Mutating a nanobody against an archease domain protein

Our target was an archease domain-containing protein from the Terrabacteria group: MPETREILGFEEIEHTADWAYRVWGSNLEELFIRAAQGLYYLAGAKLGEGESIEREIEVRGIDAESLLVATLNELLHLHDQENLAVETLNILLFEPTRMEAKLSLKPVQEWIKDIKAATYHNIAIKPTEEGLEVTLVLDV

The starting binder was a nanobody of 116 residues: QVQLVESGGGLVQPGGRLRLSCAASGFNSGYIVMQWYRQSPGTERELVAAINSWSGSTDYGDSVKGRFTISRDNAKTTVYLEMNSLKPEDTATYYCSAFDGTKDYWGRGTQVTVSS

In silico complex, binder last:
Amino acid sequence: MPETREILGFEEIEHTADWAYRVWGSNLEELFIRAAQGLYYLAGAKLGEGESIEREIEVRGIDAESLLVATLNELLHLHDQENLAVETLNILLFEPTRMEAKLSLKPVQEWIKDIKAATYHNIAIKPTEEGLEVTLVLDV
Amino acid sequence: QVQLVESGGGLVQPGGRLRLSCAASGFNSGYIVMQWYRQSPGTERELVAAINSWSGSTDYGDSVKGRFTISRDNAKTTVYLEMNSLKPEDTATYYCSAFDGTKDYWGRGTQVTVSS
Repeated sequence: MPETREILGFEEIEHTADWAYRVWGSNLEELFIRAAQGLYYLAGAKLGEGESIEREIEVRGIDAESLLVATLNELLHLHDQENLAVETLNILLFEPTRMEAKLSLKPVQEWIKDIKAATYHNIAIKPTEEGLEVTLVLDV
Repeated sequence: QVQLVESGGGLVQPGGRLRLSCAASGFNSGYIVMQWYRQSPGTERELVAAINSWSGSTDYGDSVKGRFTISRDNAKTTVYLEMNSLKPEDTATYYCSAFDGTKDYWGRGTQVTVSS
């Protein structure tokens, strides 16, 4: 069955005590982009009207998993501190322990469910036949 | 008010090509997936192509792989379907669709007819 949701590259995992979602992609860059998209989807985030704000970010970690968690937490901090969310995310540099991206940001109009943090709980980026996958656990 | 407007359909000979466009208006940047569907009389709509709005990843129905290409412009306001090596079985009404995370939006469709 051809299903358009497969192209999303993420899905919420059945509710338990914590929130979790699975992300898959053909490579690490795609995985990171889809993880970010999934984070906003789970939060119910909608961008407001207003001028885009351009920003570059640098995220560091000791491995790909820590880079991913740090990236997601940077996005959560933009909302928490500035009421901003990503409109576009362009990766400028992607290395095993460092990622730089250019963000276009807009004010948040809606944010339905609070997410305190992306966590390291059981995080492992695993190879698949089609690329990579990871499960992310969110602290709410 | 969200609107999706398809254009570019028409009559073309077998082996020909067409380019469909889907103009989006009334949207903010919340769309996650943009899609093309098609429907022939007496059948259900079938997925033709999809593109993830953030990653640019694409997917295609089996019957069109290698012949059709979905893309979007840099402003993310228009989605295209490039159709090559057209066959009579590609005859259908083609619909643009967008998914914003909670709702699916649909255009009114554009007719593609592949015949001698």

Nothing here rests on a binding measurement; every structure and effect was predicted. Residues are numbered sequentially along each chain, not by an antibody scheme.

Let us begin with the site. The target presented helical surfaces around Ile7 and Leu8 and from Glu30 to Tyr41, a loop carrying Lys46 and Leu47, and a strand from Ala85 to Leu89. In the binder's CDR1, Val33 rested on target Ile7 and Leu8. In CDR2, Trp54 lay between helix and strand, with Asn52 and Ser57 making hydrogen bonds nearby. In CDR3, Phe99 met target Arg5 and Asp100 paired with target Lys46. Each step applied mutations to the best design so far, which I will call the baseline.

The first step was Ser29Asn + Asn52Leu + Trp54Leu + Asp104Trp, and what it did to predicted binding was weaken it. Binder Asn52 had hydrogen-bonded to target Gln37 and the backbone of Ile7 and Leu8, while Trp54 had covered target Ile33, Ala36, Gln37, Tyr40 and Val86. The variant could not be placed reliably. A leucine side chain offers neither hydrogen bonds nor a broad ring, which may explain the loss, though no mutation was isolated.

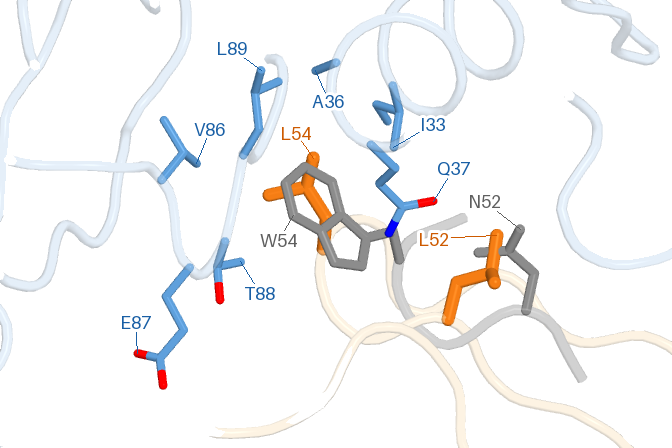
Trp54Leu and Asn52Leu are shown near target Ile33, Gln37 and Val86, with old side chains gray, new ones orange and target residues blue. In every panel, a dashed line is a polar contact in that particular model; only those that persist from model to model count as bonds in the text.

Next came Ser29Trp + Ile51Leu + Ser55Phe + Ser57Ile, and the prediction against the target was unfavorable. Binder Ser29, Ile51 and Ser55 had only grazed the surface, but Ser57 had hydrogen-bonded to target Glu30 and Arg34. No dependable complex emerged, so the missing hydroxyl and the added bulk both remained possible causes.

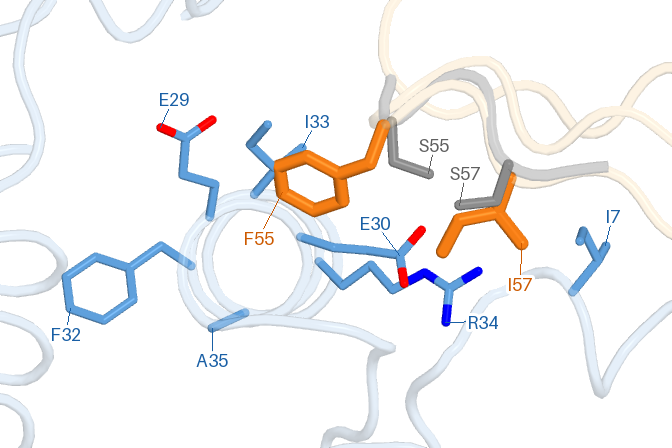
Ser55Phe and Ser57Ile are overlaid on the baseline pose beside target Glu30, Ile33 and Arg34.

According to the structural model, Asn28Ser + Ile32Asn decreased binding. In CDR1, Asn28 had brushed target Leu47 and Ile32 had brushed target Gln37. Contacts so faint did not explain why the variant's placement became uncertain.

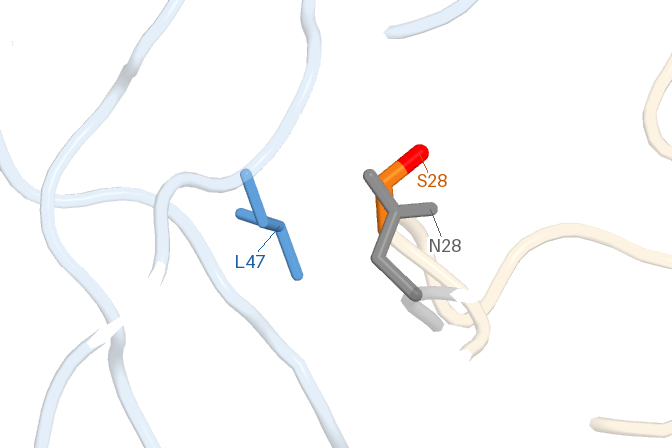
Asn28Ser is shown beside target Leu47.

What Val33Pro did to computed binding was weaken it. Binder Val33 had made a hydrophobic contact with target Ile7 and Leu8, and with proline no convincing arrangement remained. Proline restricts the backbone and lacks an amide hydrogen, so it may have distorted this end of CDR1.

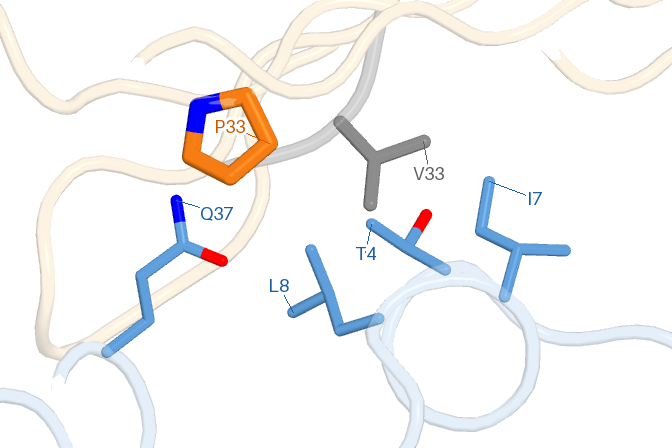
Val33Pro is shown with target Thr4, Ile7 and Leu8.

For Ile32Val + Ser55Arg + Phe99His + Asp104Asn, the predicted effect was unfavorable. Among these binder residues only Phe99 had made substantial contact, against target Arg5, and the variant had no trustworthy pose. Histidine may have packed less well, or the new arginine may have been repelled by target Arg34.

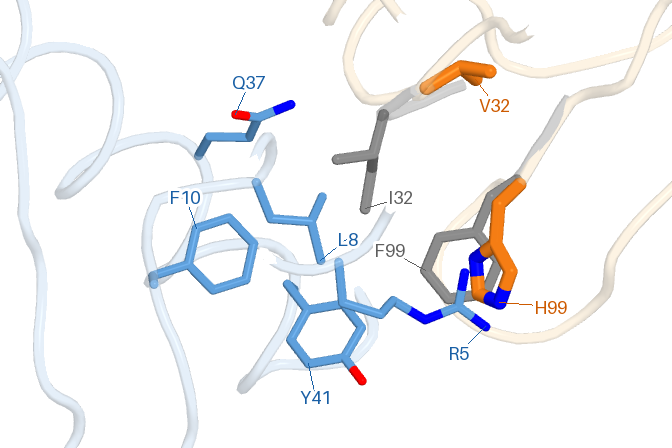
Phe99His and Ile32Val are overlaid on the baseline pose near target Arg5, Leu8 and Gln37.

In the model, Ile32Ala decreased binding to the target. Binder Ile32 had scarcely reached target Gln37, yet trimming it left the complex poorly defined. Perhaps its bulk supported the shape of CDR1, although the contacts could not establish that.

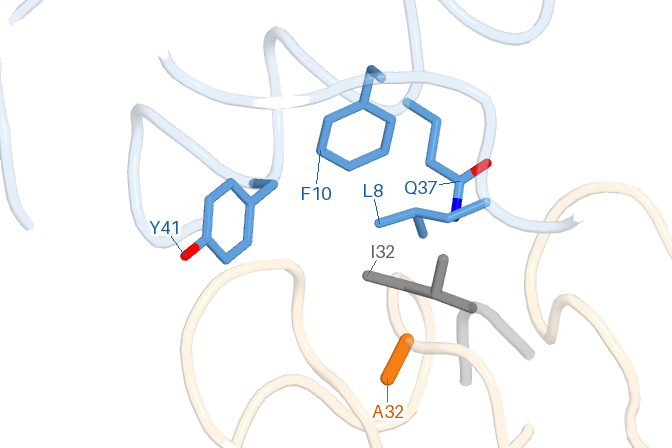
Ile32Ala is shown near target Leu8, Phe10, Gln37 and Tyr41.

The next step, Asn52Asp + Thr58Val + Phe99Met + Asp100Met, weakened predicted binding. It altered the binder's hydrogen-bonding residue at 52, a glancing contact with target Ile7, the ring against target Arg5 and the salt bridge to target Lys46. Methionine cannot keep that salt bridge, but without a reliable pose the effects could not be separated.

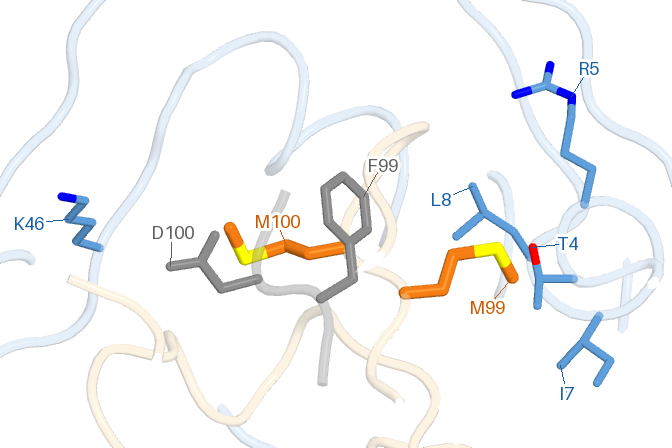
Phe99Met and Asp100Met are shown with target Thr4, Arg5 and Lys46.

Ser29Phe against this target was computed to be unfavorable. The small CDR1 serine had sat at the fringe of target Leu47, and with phenylalanine the binder found no clear position. That slight original contact did not account for the result.

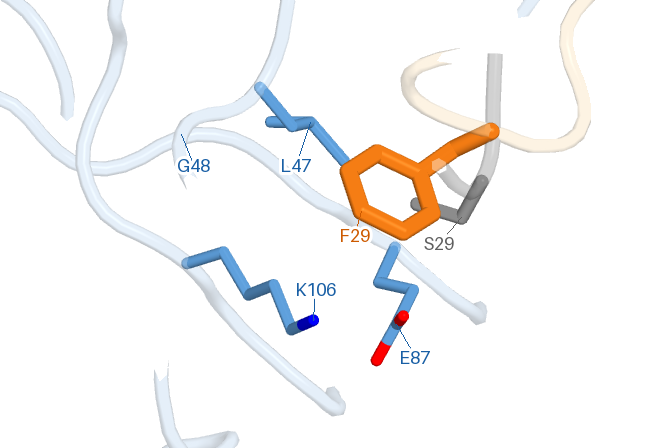
Ser29Phe is shown near target Leu47, Gly48 and Glu87.

According to the model, Ser55Trp reduced binding. Binder Ser55 had lain just within reach of target Glu30, Ile33 and Arg34, and the variant could not be positioned with confidence. One reading is that there was too little room beside this helix for a large side chain.

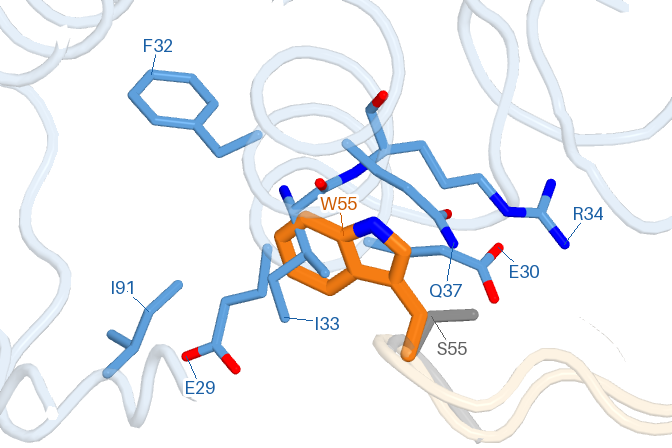
Ser55Trp is overlaid on the baseline pose beside target Glu30, Ile33 and Arg34.

What Gln35Trp + Trp54Tyr did to expected binding was weaken it. Binder Gln35 had leaned on target Thr4, and Trp54 had spanned the patch between helix and strand. The new complex was uncertain; crowding at 35 and a smaller, hydroxyl-bearing ring at 54 were both plausible reasons.

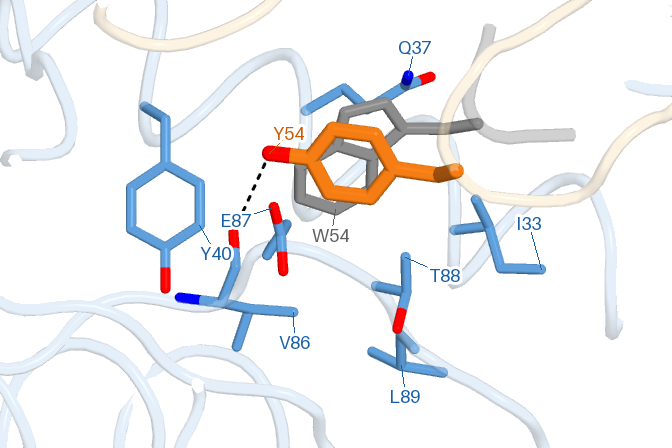
Trp54Tyr is shown with target Ile33, Gln37, Tyr40 and Val86.

For Ile32Leu + Ser55Glu + Ser57Asn + Phe99Ile, the prediction was unfavorable. Binder Ser57 had bonded to target Glu30 and Arg34, Phe99 had lain against target Arg5, and the other positions had been peripheral. No credible pose replaced those contacts. A glutamate near target Glu30 may have added repulsion. The starting design was therefore still the baseline.

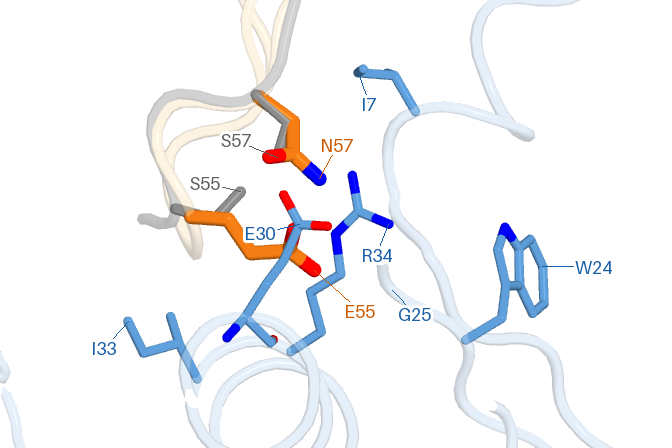
Ser55Glu and Ser57Asn are overlaid on the baseline pose near target Glu30, Ile33 and Arg34.

According to the structural model, Ser57Phe increased binding, and it became the baseline. The binder exchanged its hydrogen bonds to target Glu30 and Arg34 for packing against those residues and Ile33. Remember that charged side chains have hydrocarbon stems, and here a ring apparently made good use of them. Elsewhere, binder Tyr31 gained contact with target Ala45 and Leu47 and a hydrogen bond to the Val86 backbone. Binder Asn52 lost its bonds to the backbone of target Ile7 and Leu8, and Trp54 left target Tyr40, so the effect reached well beyond one residue.

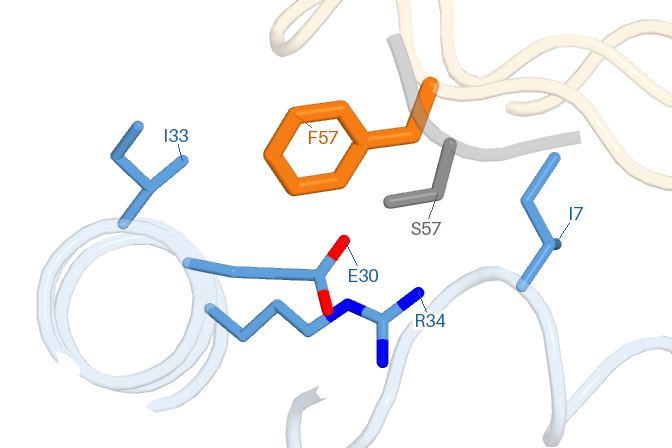
Ser57Phe is shown with target Glu30, Ile33 and Arg34.

What Asn28Tyr + Ser29Tyr + Asn52Asp + Trp54Phe did to predicted binding was strengthen it greatly, and all were carried forward. Binder Tyr28 packed against target Lys46 and Gln109, where asparagine had made only marginal contacts, while Tyr29 merely skimmed target Leu47. Asp52 kept the hydrogen bond to target Gln37 and added contact with Ile7. Phe54 stayed on the patch around target Ile33 and Val86, but gave up Leu89 and the hydrogen bonds that tryptophan had made in the baseline to the backbone of Val86 and Glu87. Binder Phe57 also slipped off target Ile33. The longer reach of Tyr28 was an attractive explanation, but the credit belonged to the group.

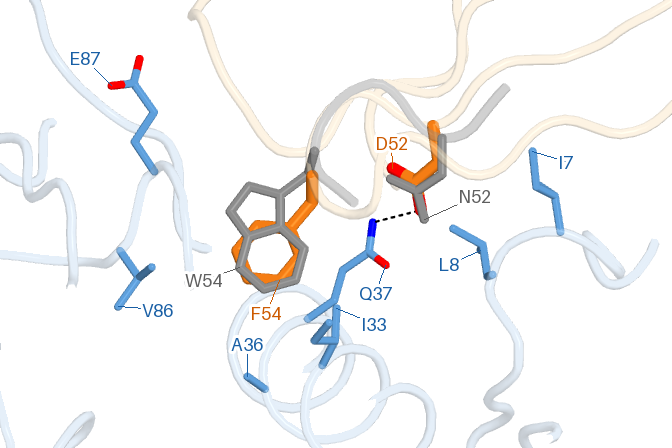
Trp54Phe and Asn52Asp are shown with target Ile7, Ile33, Gln37 and Val86.

Gly30Leu + Asp104Thr had essentially no predicted effect, and the baseline stayed. Where glycine had hardly met target Leu47, binder Leu30 settled against Tyr40 and Leu47, and its backbone hydrogen-bonded to Gln37. Binder Tyr28 gained a backbone-to-backbone bond with target Leu47, and Val33 reached target Thr4. Against that, Thr104 gave up the salt bridge that Asp104 made to target Arg5 in this baseline. Binder Tyr31 moved onto target Gln37, losing Ala45, Leu47 and a hydrogen bond to Tyr41. Gains and losses seemed to cancel.

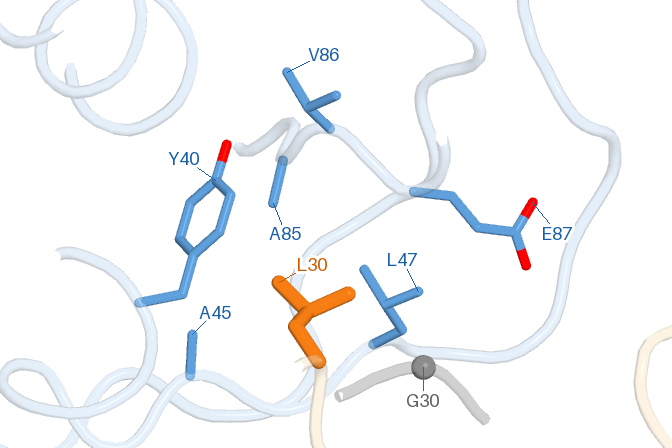
Gly30Leu is shown with target Tyr40, Ala45 and Leu47.

In the model, Gly30Leu + Ser53Leu + Phe57Tyr + Asp104Thr increased binding, giving a new baseline. The exchanges around binder Leu30 and Thr104 recurred, so comparison with the previous step pointed to the added CDR2 pair. Yet position 53 had no stable target contact before or after, and Tyr57 lay on target Glu30 and Arg34 as phenylalanine had. The pose shifted, and a hydroxyl may suit those charged neighbors, but the contacts neither explained the gain nor showed which mutation supplied it.

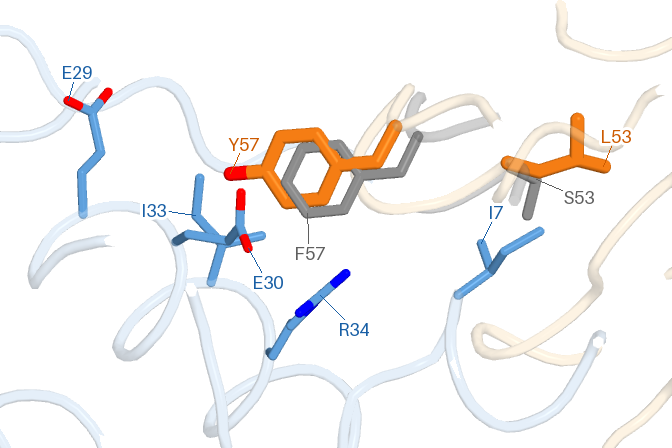
Phe57Tyr and Ser53Leu are shown with target Glu30, Ile33 and Arg34.

What Tyr29Ser + Phe54Trp did to predicted binding was strengthen it, and both reversions were kept. Binder Ser29 only brushed target Ala45 and Lys46, giving up the tyrosine's packing on Lys46. Trp54 retained target Ile33, Ala36, Gln37 and Tyr40, added Val86 and Leu89, and hydrogen-bonded to the backbone of Val86 and Glu87. Its larger ring and indole NH, a donor that phenylalanine lacks, offered a likely reason, though the mutations were not tested apart. Notice that a successful group of mutations had carried members that were later worth undoing.

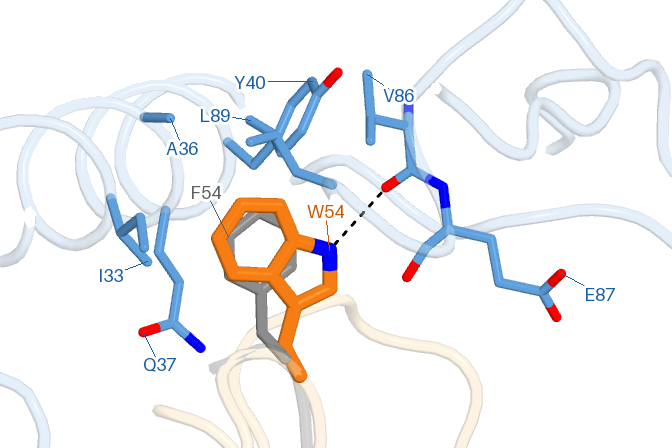
Phe54Trp is shown with target Ile33, Tyr40, Val86, Glu87 and Leu89.

That design was the best overall, predicted to bind far better than the start: QVQLVESGGGLVQPGGRLRLSCAASGFYSLYIVMQWYRQSPGTERELVAAIDLWSGYTDYGDSVKGRFTISRDNAKTTVYLEMNSLKPEDTATYYCSAFDGTKTYWGRGTQVTVSS

It carried Asn28Tyr + Gly30Leu + Asn52Asp + Ser53Leu + Ser57Tyr + Asp104Thr, and its interface was modelled with confidence.

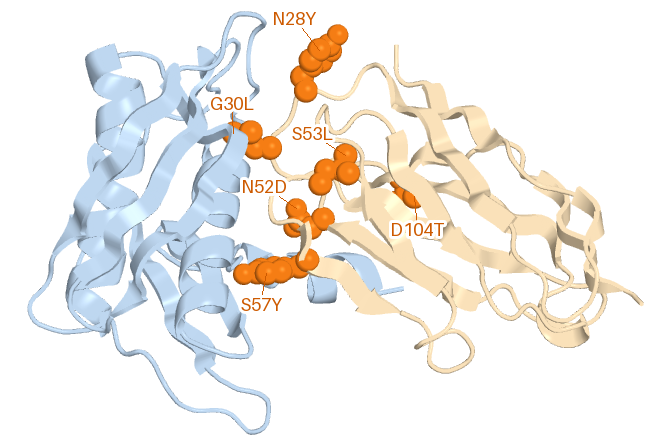
The whole final complex is shown with the target pale blue, the binder pale orange and side chains that differ from the start as orange spheres.

So what did this target want? In CDR2, the predictions favored tryptophan at 54, covering the patch between helix and strand while bonding to the strand's backbone. They favored an aromatic ring at 57 against the helix around target Glu30 and Ile33, the only gain traced to a single mutation, and they retained a small polar residue at 52 to bond with target Gln37. In CDR1, the favored design set Tyr28 against target Lys46, Leu30 and Tyr31 around target Tyr40, and Val33 on target Ile7 and Leu8. Further support came from binder Phe99 on target Thr4 and framework Leu47 on target Glu3, with hydrogen bonds from binder Lys76 to the target Glu87 backbone and from the binder Gly101 backbone to target Tyr41.

As for what to avoid, the predictions on the starting design went against proline at binder position 33, alanine at 32, phenylalanine at 29 and tryptophan at 55. Every variant that replaced Ile32, Ser55 or Phe99 fared worse, although most carried other mutations too. On the whole, the predictions favored keeping those residues and adding aromatic or aliphatic surface where it could lie along the target's helix and neighboring loop.